User: A phenylalanine in a loop, just after a pair of glycines, is the only aromatic residue at this site on an Rrf2 family transcriptional regulator from Rhizobium. The starting design against it is a helical minibinder of 91 residues.

Target: MSVLLDLGIRLLVLAAARAPDKVTIRETAASCAASHAHLAKAANRLVKGGFLCSLRGRRGGLKLALPPEAIDLGAVVQSLLGSQPACHVRDEVLVGWRRVQDEAASAYVRHLAKMTLSDIL

Starting binder: MSEEDAEAIRNRVRNMAREMREAIRKAKEYAKEEGKDEEEAVKEAIEEQAERLRRFIKALETPKGKRRLKGWPETYTLFLRILKEMLAELQ

In silico complex, binder last:
Amino acid sequence: MSVLLDLGIRLLVLAAARAPDKVTIRETAASCAASHAHLAKAANRLVKGGFLCSLRGRRGGLKLALPPEAIDLGAVVQSLLGSQPACHVRDEVLVGWRRVQDEAASAYVRHLAKMTLSDIL
Amino acid sequence: MSEEDAEAIRNRVRNMAREMREAIRKAKEYAKEEGKDEEEAVKEAIEEQAERLRRFIKALETPKGKRRLKGWPETYTLFLRILKEMLAELQ
């Protein structure tokens, strides 16, 4: 499992537990001994995806942007892993392999899209 | 509703629209590669997206969903309305 996926899901679970209050990257990094840079990258992707709000100033931090029931896990995974299948096709020998991998990745995302953040709390 | 909440809804909606368009595009592309009816594949993908929206709306409308969302009444109402509009547009 991708490190960004683990950290992003962790951020969402913690944000849901703290809602409507915020969490910070610093306290999340301290609690799980994670790279601050990787947590920030995961958080940014989740903010751009509309799952977290970034708050500025002394009240800075992250808060859950939507109710857990409105956060589908398939969409979360897509935001954290990005849309990169095309950039991984490196030669024609592997075209068939890459096609099968893309089909498997799509099935994985479709399965998770039936579930929400509320299902893993 | 705060500006941060509104921006998050806009981001979610924008990404949902992009995700739906990409799913439909890929379904057509896979059908072409397999020599299958592309128009039928597109219709099936659209229905799959509509069914996803229906499940999402249903989950938010359950008593459990409503109780959990007490602190987000404006966000809940706005997002539900947008989901229903997106579903209507798929037809």

What happens when the binder's Lys26, in helix 1, is mutated to Trp?

Advisor: Predicted binding is reduced. All structures and outcomes here are computed, and none has been checked by experiment. Lys26 has no stable contact with the target, so lost contacts cannot explain why the Trp variant has no reliable placement.

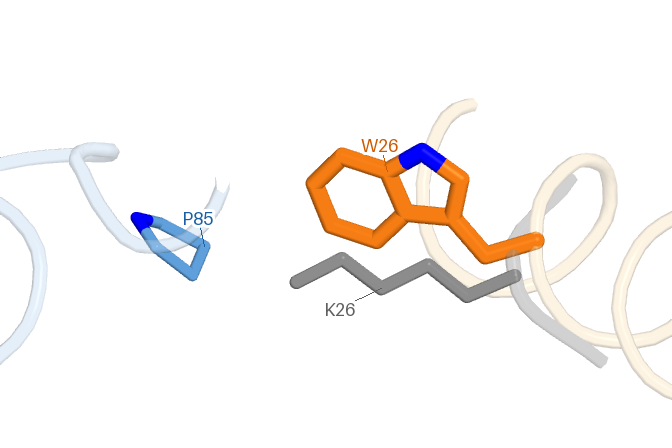
Lys26 to Trp, overlaid on the earlier design's pose near target Pro85, with the old side chain gray, the new one orange and the target blue. The close-ups each come from a single predicted structure, whose polar contacts are dashed; only those that persist from model to model count as bonds in the text.

User: What about Arg12 to Phe, in the same helix?

Advisor: It is predicted to diminish binding greatly. Arg12 hydrogen-bonds to the backbone of target Gly49 and lies against Gly50, Phe51 and Leu66. With Phe, the binding arrangement becomes uncertain, perhaps because the ring cannot donate that bond.

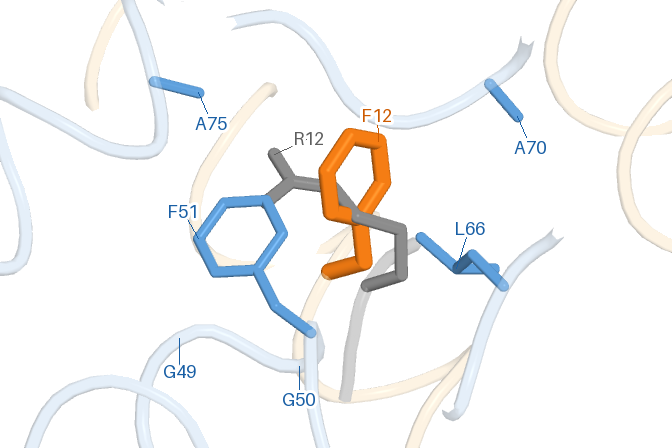
Arg12 to Phe, with target Gly49, Gly50, Phe51 and Leu66.

User: And Tyr30 to Arg, further along helix 1?

Advisor: Predicted binding is essentially unchanged, and Tyr stays. It only grazes target Asp102 and Ser106, while Arg holds no lasting contact, so little seems to be at stake.

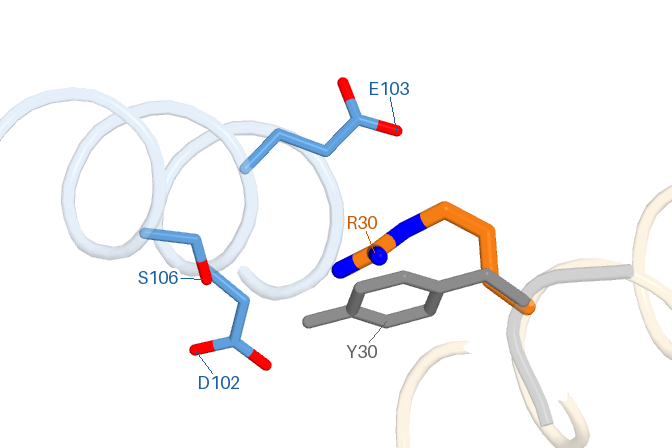
Tyr30 to Arg, with target Asp102, Glu103 and Ser106.

User: How does Asn11 to Ser, in helix 1, fare?

Advisor: It underperforms in silico. Asn11 hydrogen-bonds to the backbone of target Val47 and rests on Lys48. The variant cannot be placed with confidence, and Ser may be too short to reach that backbone.

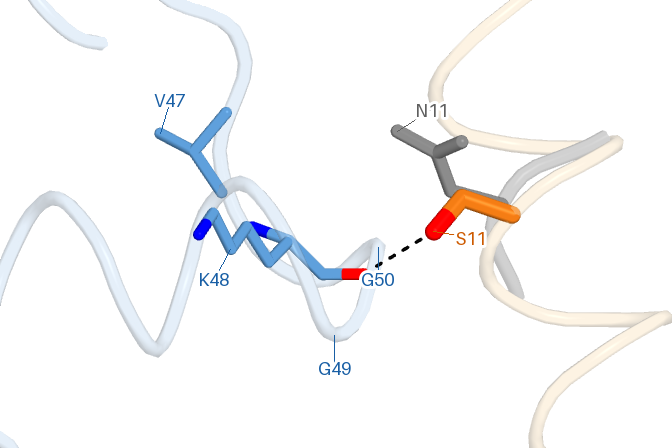
Asn11 to Ser, with target Val47 and Lys48.

User: What does Lys26 to Arg do?

Advisor: It is predicted to be harmless but no real gain, so it is not kept. Arg preserves the charge and brushes target Ser106, while binder Asn11 loses its packing against target Lys48.

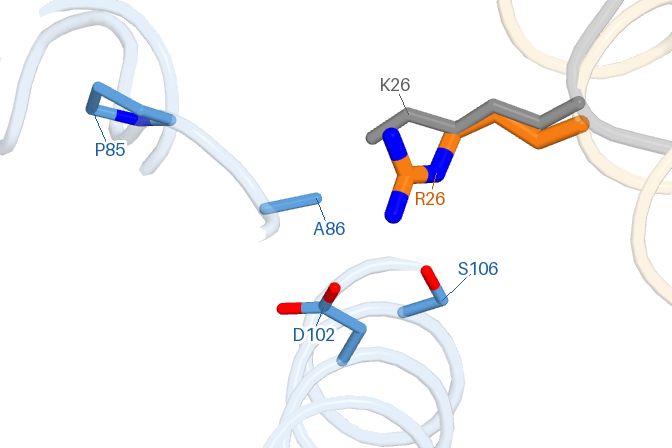
Lys26 to Arg, with target Pro85, Ala86, Asp102 and Ser106.

User: And Arg55 to Ala, in helix 2?

Advisor: This variant is inferior by the score. Arg55 makes only light contact with target Lys114, yet with Ala the complex is poorly defined. So faint a contact does not explain the result.

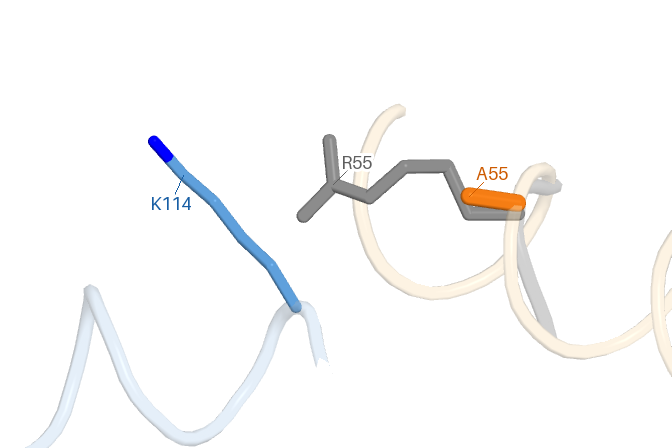
Arg55 to Ala, overlaid on the earlier design's pose beside target Lys114.

User: What about Glu19 to Leu, in helix 1?

Advisor: The mutation is predicted to be harmful. Glu19 skims target Ala75 and Gln78, and the Leu variant has no dependable docking. A polar side chain may suit this spot better.

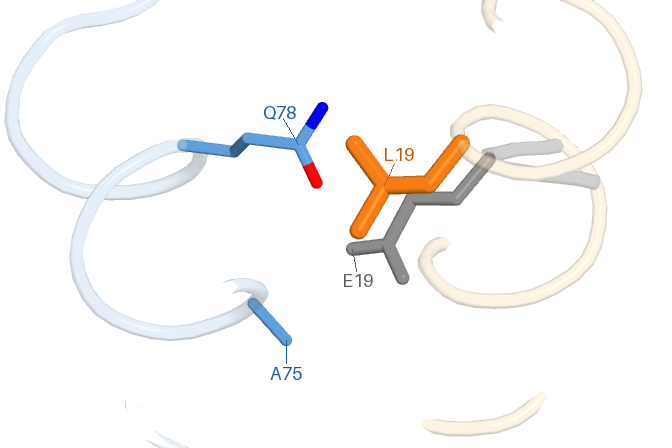
Glu19 to Leu, with target Ala75 and Gln78.

User: How about Arg12 to Met?

Advisor: Predicted binding is sharply reduced, and the binder's placement is unresolved. Met is long and flexible but lacks Arg's charge and cannot donate a hydrogen bond to target Gly49. Together with the Phe variant, this suggests that hydrophobic bulk is not enough here.

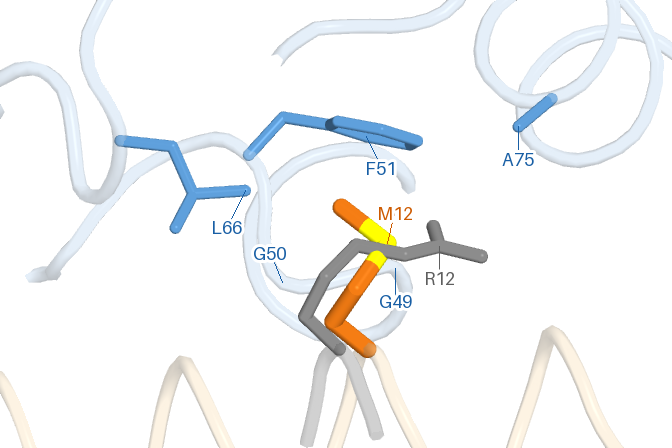
Arg12 to Met, with target Gly49, Gly50, Phe51 and Leu66.

User: And Ala8 to Val, early in helix 1?

Advisor: It underperforms badly in silico. Ala8 lightly touches target Gly50, Cys53 and Ala65, and no convincing complex emerges with Val. Its branched side chain may not fit where the helix approaches the target.

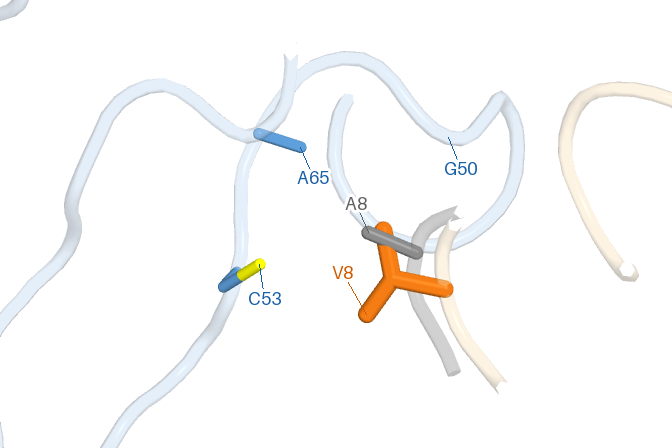
Ala8 to Val, with target Gly50, Cys53 and Ala65.

User: What comes of Leu69 to Ala, in helix 3?

Advisor: Predicted binding is improved, making this the best design so far and the base for what follows. Neither side chain holds a contact with the target. Elsewhere, binder Lys64 gains a hydrogen bond to target Ser118, and binder Trp72 gains one to the backbone of target Leu64. The smaller residue may let its neighbors settle closer.

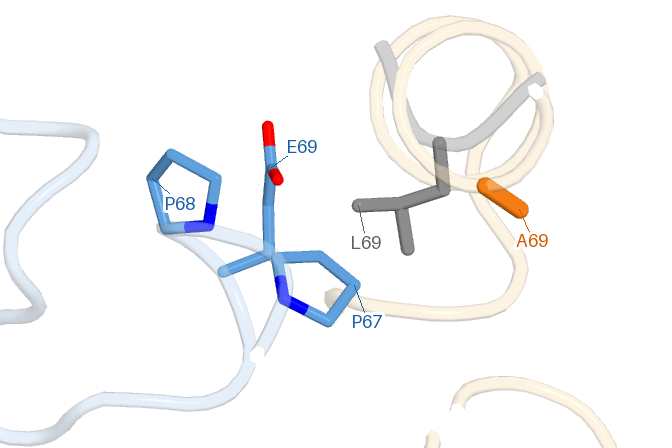
Leu69 to Ala, with target Pro67, Pro68 and Glu69.

User: What does Glu19 to Leu do on this background?

Advisor: It is again predicted to diminish binding. Leu packs against target Gln78, binder Asn15 gains a hydrogen bond to target Ser79, and binder Glu34 forms a salt bridge with target Arg99. However, binder Arg12 and Asn15 lose their bonds to the backbone of target Gly49 and Lys48, and binder Lys64 lets go of target Ser118. The losses apparently outweigh the gains.

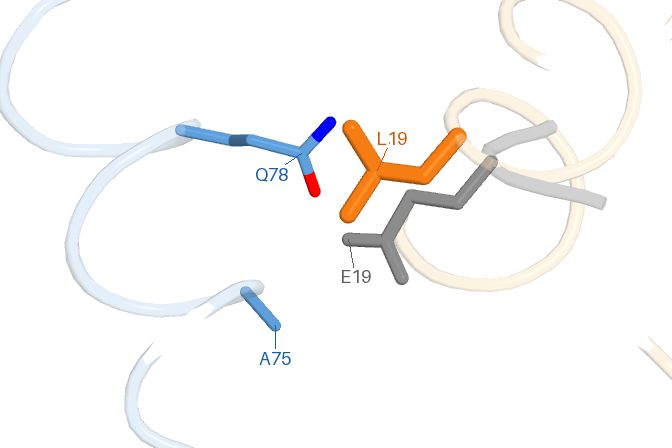
Glu19 to Leu, beside target Ala75 and Gln78.

User: And Arg68 to Lys, in helix 3?

Advisor: It is inferior by the score. Arg68 lies against target Pro68 and Glu69 and forms a salt bridge with the latter. Lys maintains none of this, and binder Lys64 loses its bond to target Ser118. Charge alone seems insufficient without Arg's reach and broad guanidinium group.

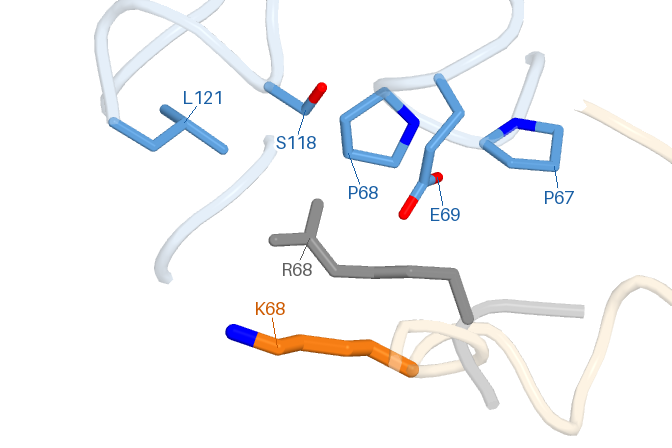
Arg68 to Lys, with target Pro68, Glu69 and Ser118.

User: How does Asn11 to Glu compare?

Advisor: Predicted binding is reduced. The bond to the backbone of target Val47 disappears, leaving glancing contact with Lys48, Gly49 and Gly50. Binder Lys64 also loses its bond to target Ser118. Charged Glu cannot donate to a backbone carbonyl, so, given the Ser result, both Asn's length and its donor group probably matter.

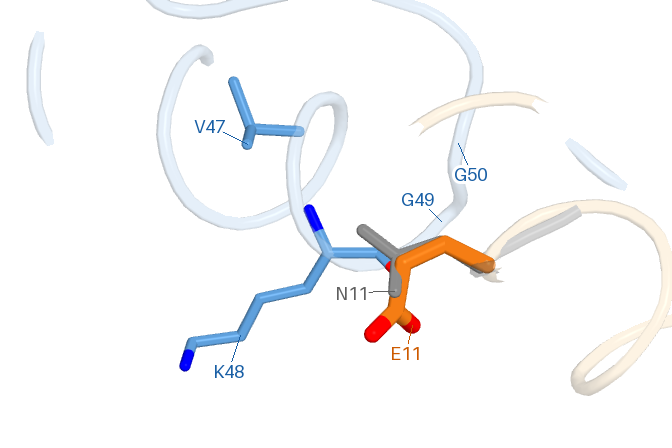
Asn11 to Glu, with target Val47, Lys48, Gly49 and Gly50.

User: What about Arg52 to Tyr, in helix 2?

Advisor: That is predicted to be harmful. Arg52 forms a salt bridge with target Asp72. Tyr hydrogen-bonds to the same residue and packs against it and target Ala113, but these neutral contacts appear not to replace the charge pairing.

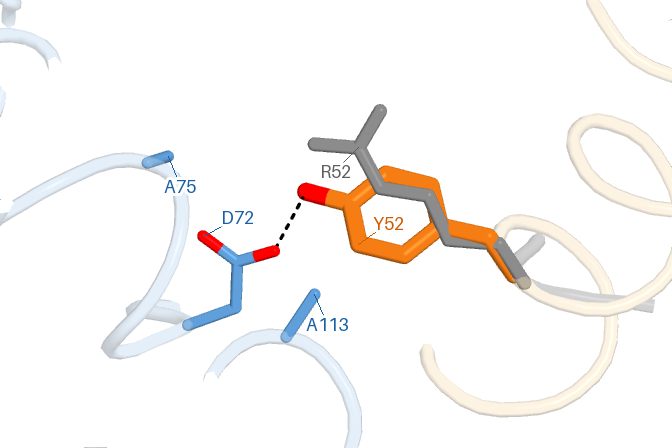
Arg52 to Tyr, with target Asp72, Ala75 and Ala113.

User: And Ile9 to Leu, in helix 1?

Advisor: It outperforms the best design so far by a wide margin in silico and is carried forward. Ile9 has no persistent target contact, and Leu only brushes target Leu66, which hardly explains so large an effect. Leu generally suits helices better than beta-branched Ile, so it might steady this stretch.

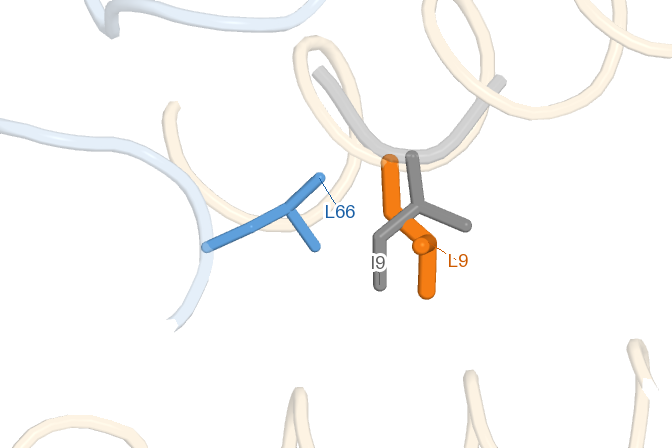
Ile9 to Leu, with target Leu66.

User: What happens with Phe56 to Arg, in helix 2?

Advisor: It is predicted to boost binding and joins Ala69 and Leu9 in the best design so far. Phe rests against target Ala70 and Asp72. Arg still packs against Asp72, adds a salt bridge to it, and hydrogen-bonds to the backbone of target Ala113. Binder Arg52 now packs against that alanine, binder Arg55 bonds to its backbone, and binder Glu33 forms a salt bridge with target Arg99. A positive hydrogen-bond donor seems to match this acidic spot better than a nonpolar ring.

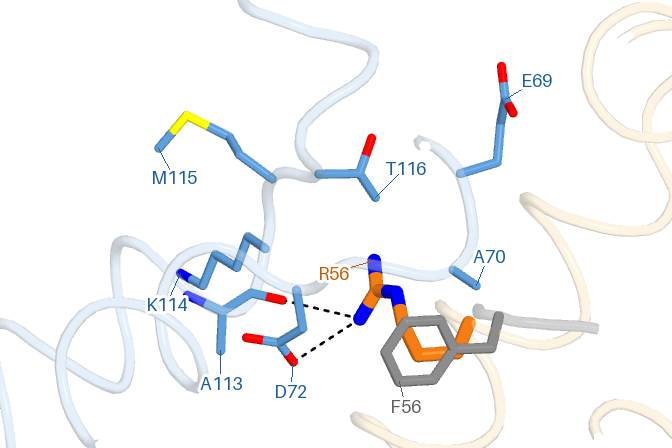
Phe56 to Arg, with target Ala70, Asp72 and Ala113.

User: How about Ala8 to Asn?

Advisor: The variant is far inferior by the score. Ala lightly touches target Gly50, Leu52, Cys53 and Ala65, whereas Asn presses on Cys53. Binder Trp72 gains packing with target Ala65, but binder Glu4 comes off target Leu55, binder Asp5 loses its salt bridge to target Lys63, and binder Asn11 loses its bond to target Val47. As with Val, extra bulk may push helix 1 away.

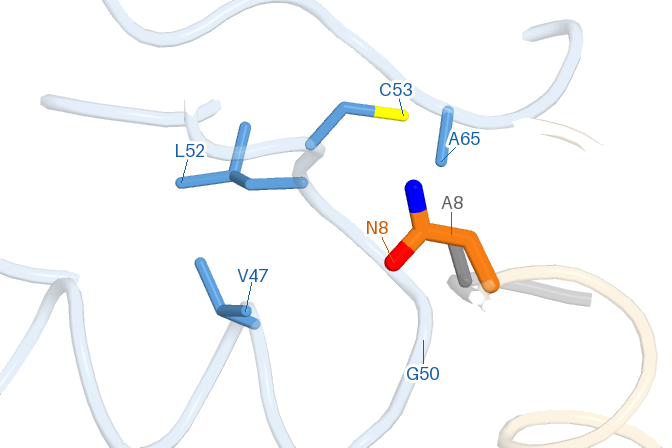
Ala8 to Asn, with target Gly50, Leu52, Cys53 and Ala65.

User: And Trp72 to Tyr, in the binder's loop after helix 3?

Advisor: Predicted binding is about unchanged, so Trp remains. It spreads over target Ala19, Leu64, Leu66, Pro67 and Pro68 and hydrogen-bonds to the Leu64 backbone. Tyr lacks that bond but covers target Leu64 through Pro67, while binder Glu33 stops packing against target Arg99. Another aromatic ring seems adequate for this nonpolar patch.

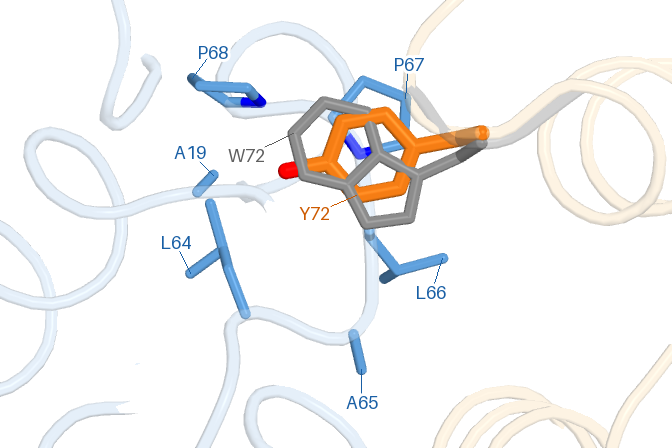
Trp72 to Tyr, with target Ala19 and Leu64 through Pro68.

User: What about Trp72 to Ile?

Advisor: It underperforms in silico. Ile reaches only target Leu66 and Pro67. Binder Glu33 also loses its salt bridge with target Arg99, and binder Leu60 its packing with target Glu69. Beside the Tyr result, this suggests that a broad, flat ring matters beyond simple hydrophobicity.

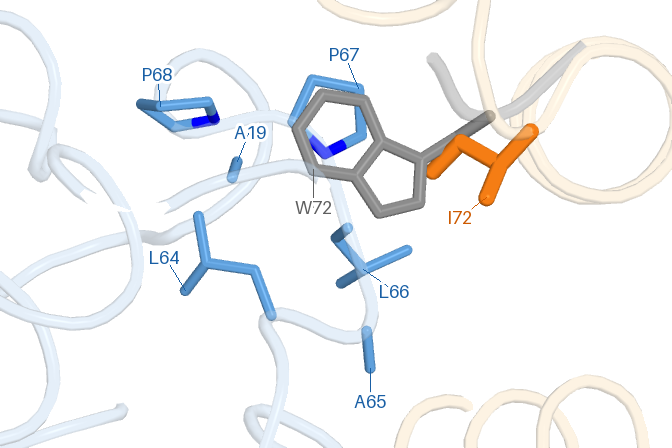
Trp72 to Ile, with target Ala19 and Leu64 through Pro68.

User: Which design ranks highest overall?

Advisor: The one combining Ile9 to Leu, Phe56 to Arg and Leu69 to Ala. Its predicted binding is greatly improved over the start, and its interface is modeled with confidence.

Final binder: MSEEDAEALRNRVRNMAREMREAIRKAKEYAKEEGKDEEEAVKEAIEEQAERLRRRIKALETPKGKRRAKGWPETYTLFLRILKEMLAELQ

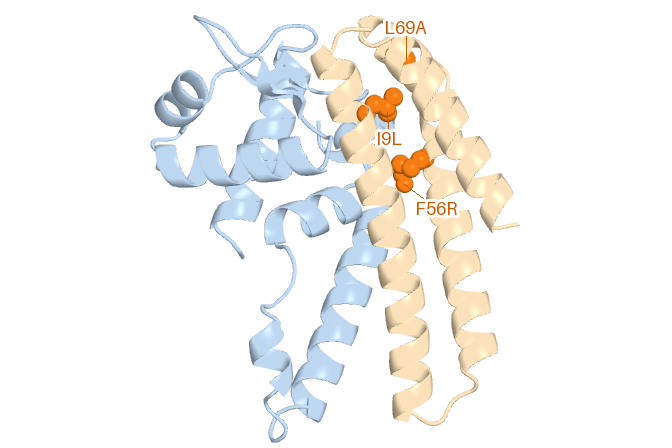
The whole final complex, with the target pale blue, the binder pale orange, and the changed binder side chains Leu9, Arg56 and Ala69 as orange spheres.

User: What does this target want from a binder?

Advisor: The predictions favor hydrogen-bond donors along helix 1, where Asn11, Asn15 and Arg12 meet the backbone of target Val47, Lys48 and Gly49, respectively. Arg12 also lies against target Phe51. Nearby on the binder, they favor a small Ala at position 8, Leu over Ile at 9, and Glu over Leu at 19.

They also favor Arg opposite the target's acids, with binder positions 52 and 56 facing Asp72 and position 68 facing Glu69. Binder Asp5, Glu33, Glu34 and Glu48 pair with basic target residues, though no variant tests them. The nonpolar patch around target Leu66 and Pro67 is best served by an aromatic ring at binder position 72, with Leu60 and Phe79 packing alongside. Ala is preferred to Leu at binder position 69, probably for an indirect reason.

Above all, the predictions argue against enlarging binder Ala8 or making Arg12 hydrophobic. They also disfavor Ser or Glu at binder position 11, Trp at 26, Tyr at 52, Ala at 55, Lys at 68 and Ile at 72.